# Mutating a nanobody against an alkene monooxygenase effector subunit

The target is the effector subunit of the alkene monooxygenase system from Xanthobacter autotrophicus.

Target sequence: MSNATVDDMDENLVGPVIRAGDLADAVIDAVIADNPGKEVHVIERGDYVRIHTDRDCRLTRASIEQALGRSFVLAAIEAEMSSFKGRMSSSDSEMRWYYKS

Starting nanobody, numbered sequentially along the chain: EVQLVESGGGLVQPGGSLTLSCAASGFTLSHKFMAWYRQAPGKKRELVAGIISFSSTNYMDSVKGRFTISRDNAKNSVYLQMNSLRAEDTAVYYCARIREWNLRGVGSDHWGQGTLVTVSS

Folding the sequences together gives this model.
């Protein structure tokens, strides 16, 4: 039986870890737009950027395309995504990372 | 050697405007998290504005709508446009590289030397 009183501030944060560059900048902008009213935590670690929100992090193709100024296939994110926190689901128009319980 | 050099400070009347500049050298500021801080006499240094992406910015409440942070990656520079200046904006302004946004304790890796802004009638 685990004691639930230990620090769990980061346990509920979910989202991708993306190689720094134009795509990471676009993902930051898109996550801020796609998760209104939520605090978005962005942390630079070496060549990567962690982009996390509490429990549910949504990322849409429309928002990434707006930030990049060009068309974009969401699946291409996976080439630059070294890891993620939570569970991930995806479609042609949306990716989500969400807290598992 | 990593350096951040602020300029553009000076004496201005209330309601006036100034543009602060921060020239970076020793690193490329593209895709880096950059911020302006300020410190008034006898006060703690406080975050004024930050920029972390193509267009994502944040401002302290008291400057929101009056100050604008921007960057020019080709000139390796960050700017702070300050409009509708007030006496309480009097401070030394510092440019900084930061690594975290929206966290409780933010560590800056590098600071500039600062530029003084005095708002006085």

Every structure here is predicted, and every binding outcome is computed from those structures rather than measured.

## 1. H31Q, N102R and L103S

Q: Binder H31 rests against target G21 and D22 and hydrogen-bonds to D25. Binder N102 contacts target E39 and bonds to the V40 backbone, while L103 grazes target H41. Do H31Q, N102R and L103S weaken predicted binding?

A: Yes, greatly. The nanobody can no longer be placed reliably. Lost hydrogen bonds may be responsible, but the mutations cannot be separated. The starting design remains the parent sequence.

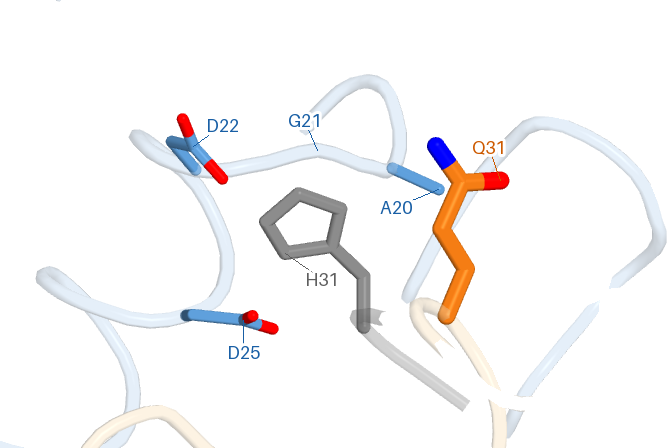
H31Q near target A20, G21, D22 and D25, with the old side chain gray, the new one orange and target residues blue. These views use one predicted model apiece and draw its polar contacts as dashes; the text counts only contacts that most of the models share.

## 2. S53K, F54Y and L103N

Q: Binder S53 hydrogen-bonds to target D29, F54 lies against target D22, D25, A26 and A67, and L103 skims target H41. What is the best estimate: do S53K, F54Y and L103N strengthen, weaken or preserve binding?

A: They strengthen it slightly, by this estimate, and this variant becomes the parent sequence. The nanobody shifts: K53 forms a salt bridge with target D29, Y54 moves toward target A20, A24 and V49, and N103 hydrogen-bonds to the target backbone at K38 and V40. Binder H31 trades its bond to target D25 for one to D47. These gains and losses may nearly cancel.

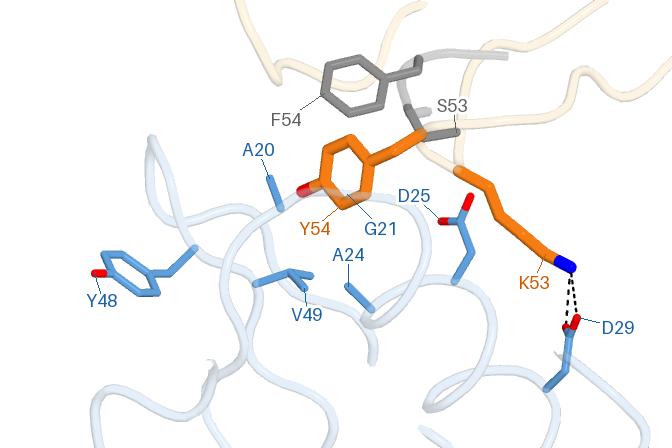
F54Y and S53K near target A20, A24, D25, D29 and V49, with the old binder overlaid on the new pose.

## 3. H31N, Y54R and S55G

Q: Binder H31 now bonds to target D47, Y54 contacts the target patch around A24, and S55 hydrogen-bonds to target D22 and D25. Is the H31N, Y54R, S55G variant predicted to strengthen or weaken binding?

A: It is predicted to weaken it sharply, leaving no dependable binding geometry. Arginine might seem suited to this acidic helix, but charge apparently cannot replace what the three old side chains provide.

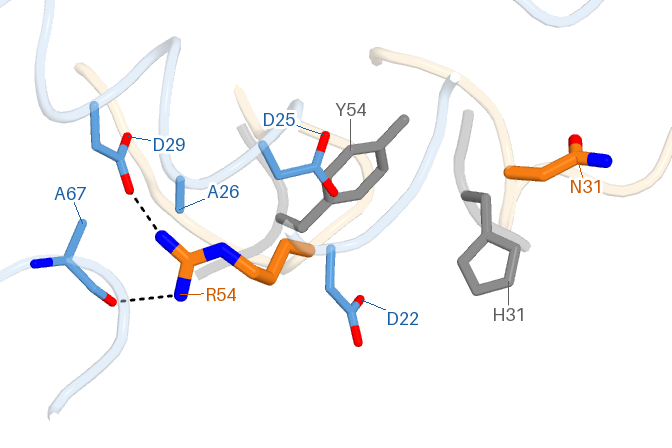
Y54R and H31N in an overlay, near target D22, D25, A26, D29 and A67.

## 4. K53S, S55G and N103L

Q: Binder K53 pairs with target D29, S55 bonds to target D22 and D25, and N103 to the target backbone at K38 and V40. Is the K53S, S55G, N103L variant expected to bind less well than the parent sequence?

A: Yes, far less well in the model, and its placement is uncertain. Two mutations simply restore starting residues, which casts suspicion on S55G without isolating it.

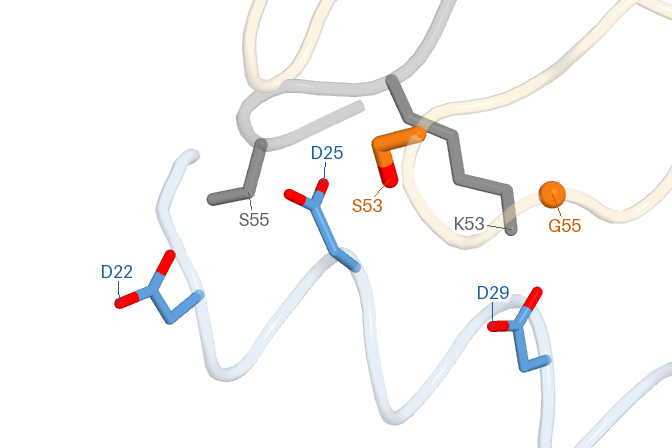
K53S and S55G beside target D22, D25 and D29.

## 5. S55G

Q: Binder S55, in CDR2, bonds to target D22 through its hydroxyl and to D25 through its backbone. Does S55G alone weaken predicted binding?

A: Yes, severely, and no convincing complex emerges. Glycine removes the hydroxyl and probably loosens the loop. That could be enough to explain the two preceding results, so they say little about their other mutations.

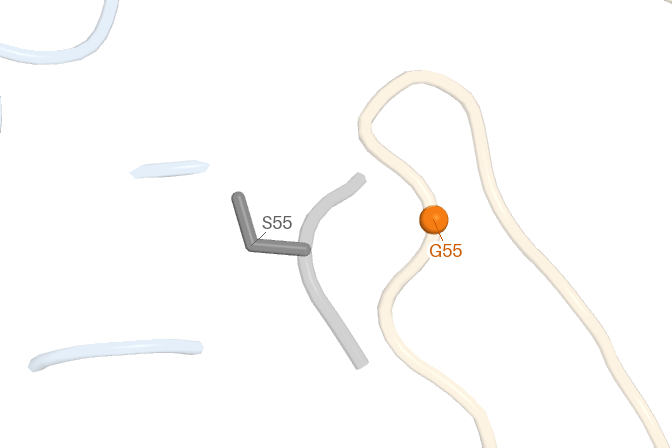
S55G in an overlay, with no target residue close enough to draw.

## 6. S55N and W101H

Q: Binder S55 bonds to target D22 and D25, while W101 in CDR3 contacts target I28 and pairs backbone to backbone with V42. Are S55N and W101H estimated to strengthen, weaken or preserve binding?

A: They weaken it greatly, by this estimate, and the orientation becomes unclear. Asparagine may not reproduce serine's bonding geometry, and histidine offers less hydrophobic surface than tryptophan. Either could be responsible.

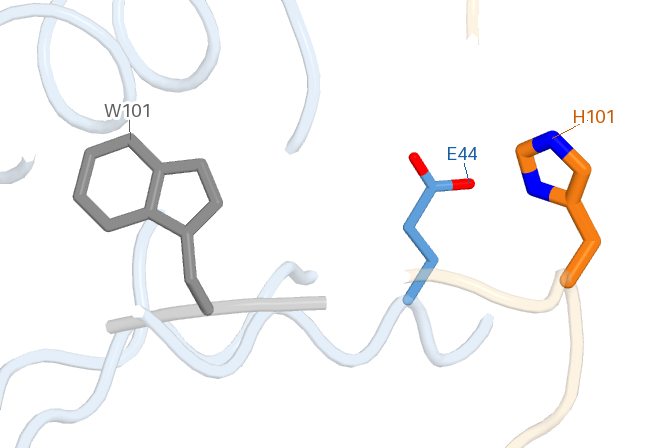
W101H in an overlay, with target E44.

## 7. R99L

Q: Binder R99 shares a backbone hydrogen bond with target E44 but sits near the like charge of target R45. Is R99L predicted to strengthen or weaken binding?

A: It is predicted to weaken it. Leucine keeps the backbone bond, binder W101 gains contact with target I32, and binder F33 loses target V49. Removing a repulsion ought to help, so the contacts do not readily explain this result.

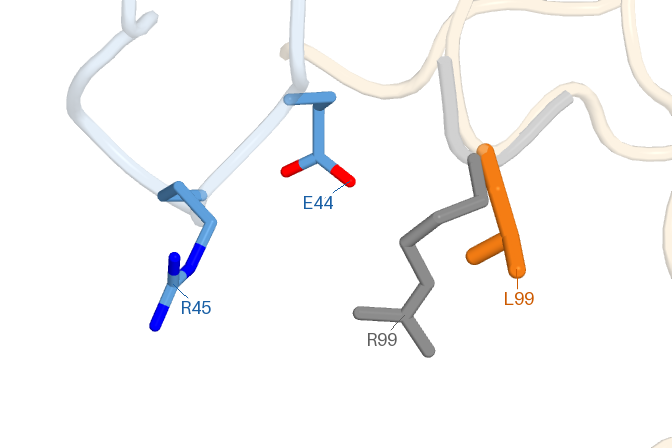
R99L beside target E44 and R45.

## 8. Y54R and N103L

Q: Binder Y54 lies against target A20, G21, A24, D25 and V49, and N103 bonds to the target backbone at K38 and V40. Is the Y54R, N103L variant expected to bind less well than the parent sequence?

A: Yes, much less well in the prediction, which finds no settled arrangement even with S55 intact. A flexible, charged side chain probably substitutes poorly for the ring, although losing the N103 bonds may also matter.

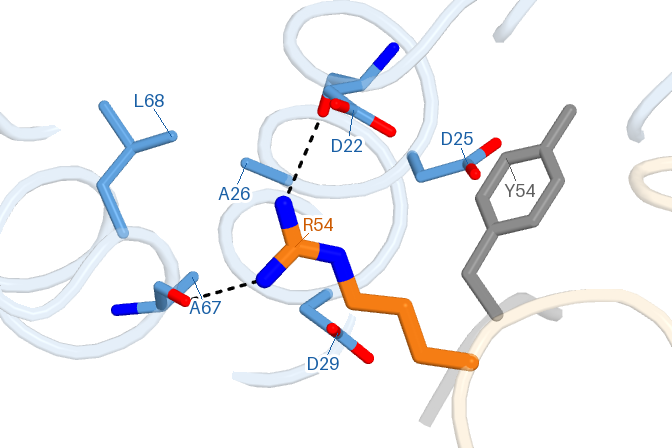
Y54R in an overlay, near target D22, D25, A26, D29, A67 and L68.

## 9. R104Y

Q: Binder R104, in CDR3, leans on target E39 and forms a salt bridge with it. Does R104Y weaken predicted binding?

A: No, it strengthens it, and this variant becomes the parent sequence. Tyrosine keeps the contact without the salt bridge, and binder N103 now also rests against target V40. An exposed ion pair is often worth little in water, and a rigid ring may fit this target loop better.

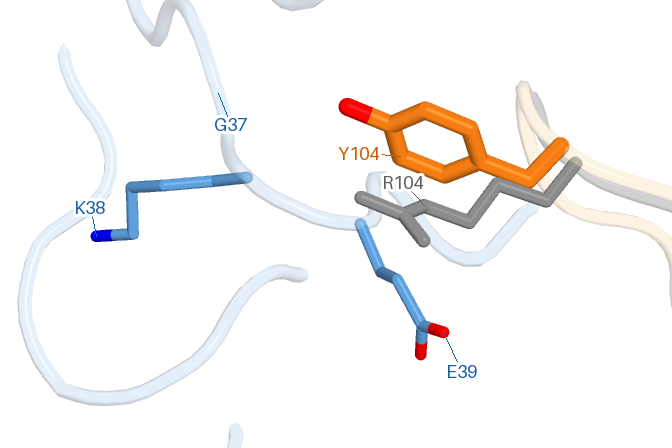
R104Y beside target G37, K38 and E39.

## 10. Y54L and Y104R

Q: Binder Y54 covers the target patch around A24 and V49, and Y104 touches target E39. What is the best estimate for Y54L with Y104R: stronger, weaker or unchanged binding?

A: Far weaker, by this estimate, with no trustworthy placement. Undoing R104Y presumably accounts for some of the loss. Leucine may add to it, being hydrophobic but lacking a broad aromatic face.

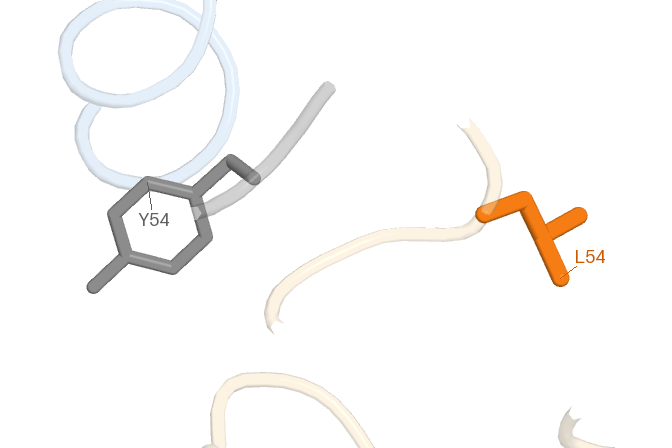
Y54L in an overlay, with no target residue near enough to show.

## 11. K53G and Y54F

Q: Binder K53 touches target D25 and forms a salt bridge with D29, while Y54 sits by target A20, A24 and V49. Is the K53G, Y54F variant predicted to strengthen or weaken binding?

A: It is predicted to strengthen it, and both mutations join the parent sequence. The nanobody shifts again. F54 returns to target D22, D25, A26 and A67 and adds a backbone hydrogen bond to D29. G53 makes only glancing contact, and binder H31 regains its bond to target D25. Glycine may give the loop room to seat phenylalanine against the helices, though neither mutation is tested alone.

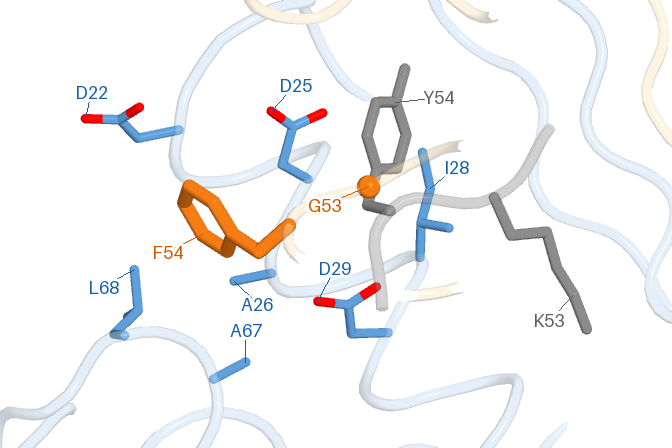
Y54F and K53G in an overlay, near target D22, D25, A26, I28, D29 and A67.

## 12. K32R

Q: Binder K32, in CDR1, only brushes target E44. Is the K32R variant expected to bind less well than the parent sequence?

A: Yes, far less well, as modelled. R32 gains a salt bridge to target E44, but binder R97 loses its own. Binder F33 slides from target I43 toward I28 and V49, and N102 loses its bond to target V40. The new arginine seems to compete for an acid that already has partners, disturbing the surrounding contacts.

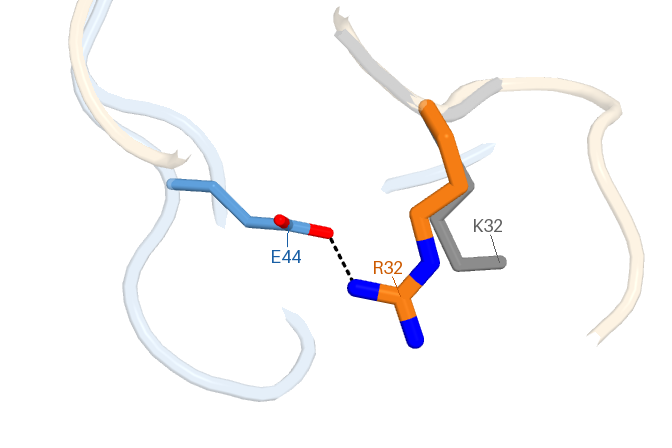
K32R beside target E44.

## 13. G53I, F54I and R97N

Q: Binder G53 grazes target D25, I28 and D29, F54 lies across the target helices, and R97 pairs with target E44. Do G53I, F54I and R97N weaken predicted binding?

A: Yes, drastically, and the model cannot settle on a complex. Crowding at position 53, the missing ring and the lost charge are all plausible causes.

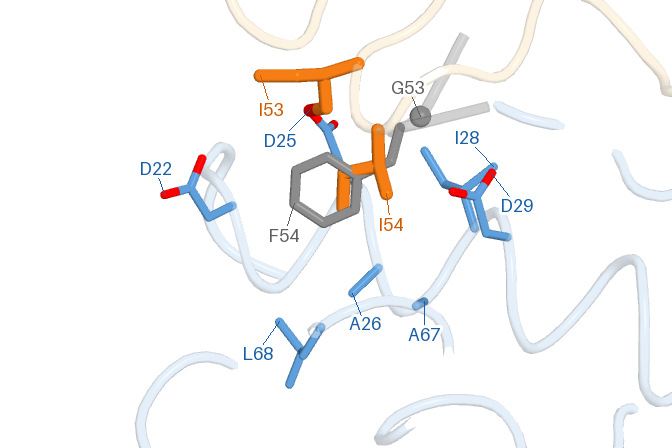
F54I and G53I near target D22, D25, A26, I28, D29 and A67.

## 14. S55G and N103L

Q: Binder S55 now bonds to target D29 through both backbone and side chain, while N103 has no lasting target contact. Are S55G and N103L estimated to strengthen, weaken or preserve binding?

A: They weaken it, by this estimate. G55 hardly reaches target D29. Binder L103 and E100 pick up target V6, and Y104 meets target M1 and S2. These contacts with a possibly flexible terminus apparently do not repay the loss of serine's hydrogen bonds.

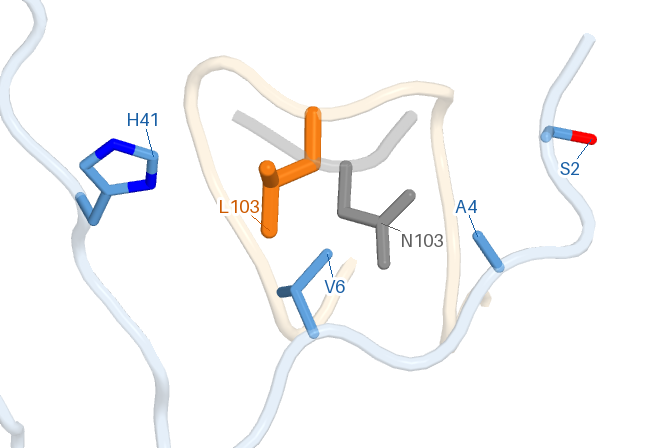
N103L near target S2, A4, V6 and H41.

## 15. W101I

Q: Binder W101 rests on target V42, and their backbones share a hydrogen bond. Is W101I predicted to strengthen or weaken binding?

A: It is predicted to weaken it greatly. I101 keeps no consistent contact and the nanobody shifts, with its S30 replacing H31 at target G21 and D25. Isoleucine has the same backbone groups, so the tryptophan ring probably holds the loop where that bond can form.

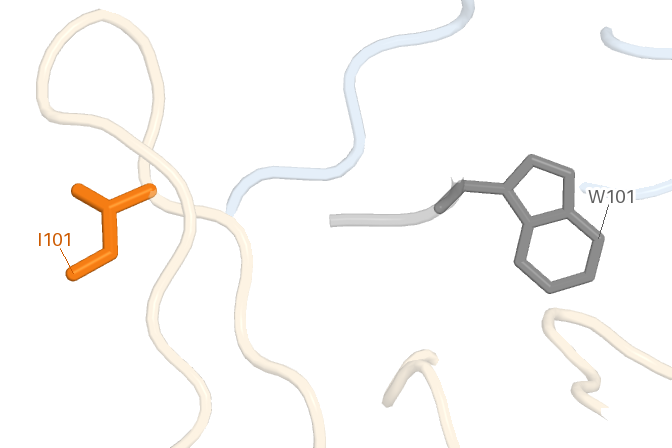
W101I in an overlay, with no target residue within drawing range.

## 16. F33Y, G53V and R99V

Q: Binder F33 lies along target V42, I43 and E44, G53 skims the target helix, and R99 holds target E44 by a backbone bond and a salt bridge. Is the F33Y, G53V, R99V variant expected to bind less well than the parent sequence?

A: Yes, far less well by prediction, with no reliable docking position. The added hydroxyl or the valine at 53 may crowd the interface, and R99V removes a charge partner for target E44. Their separate effects are unknown.

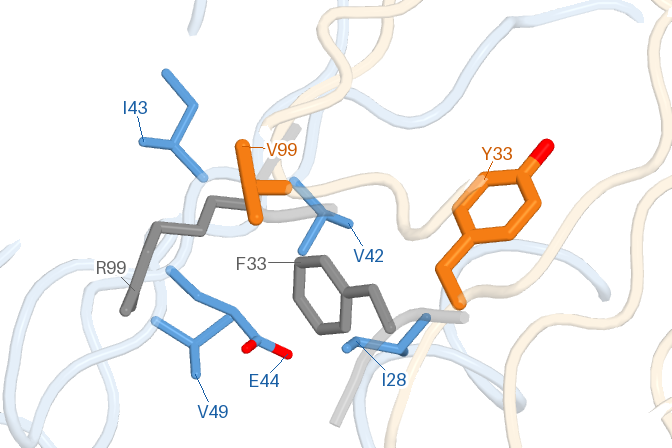
R99V and F33Y near target I28, V42, I43, E44 and V49.

## What this target wants from a binder

The best design overall is variant 11: EVQLVESGGGLVQPGGSLTLSCAASGFTLSHKFMAWYRQAPGKKRELVAGIIGFSSTNYMDSVKGRFTISRDNAKNSVYLQMNSLRAEDTAVYYCARIREWNNYGVGSDHWGQGTLVTVSS

It carries S53G, L103N and R104Y relative to the start. Its predicted binding is far better, and its interface is modelled with confidence.

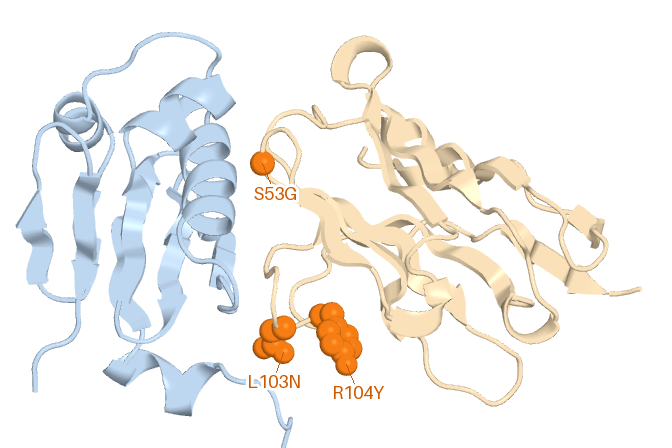
The final complex, with the target pale blue, the binder pale orange and side chains that differ from the start as orange spheres.

On the target's acidic helix, the predictions favor hydrogen-bond donors: binder H31 for target D25, and binder S55 and S56 for target D29. They also favor an aromatic ring at binder position 54, ideally phenylalanine beside glycine at 53, although the evidence for both comes from combined mutations.

Along the target's V42 to E44 strand, the favored design combines hydrophobic contact from binder F33, I52 and W101 with backbone hydrogen bonds from R99 and W101. Binder R97 and R99 supply positive charge for target E44, and N102 bonds to the backbone of target V40. At the edge, tyrosine is preferred to arginine at binder position 104.

The predictions argue against glycine at binder position 55, leucine at 99, isoleucine at 101 and a competing arginine at 32. They also suggest judging a salt bridge by its surroundings: two improved variants give one up, while K32R gains one and fares far worse.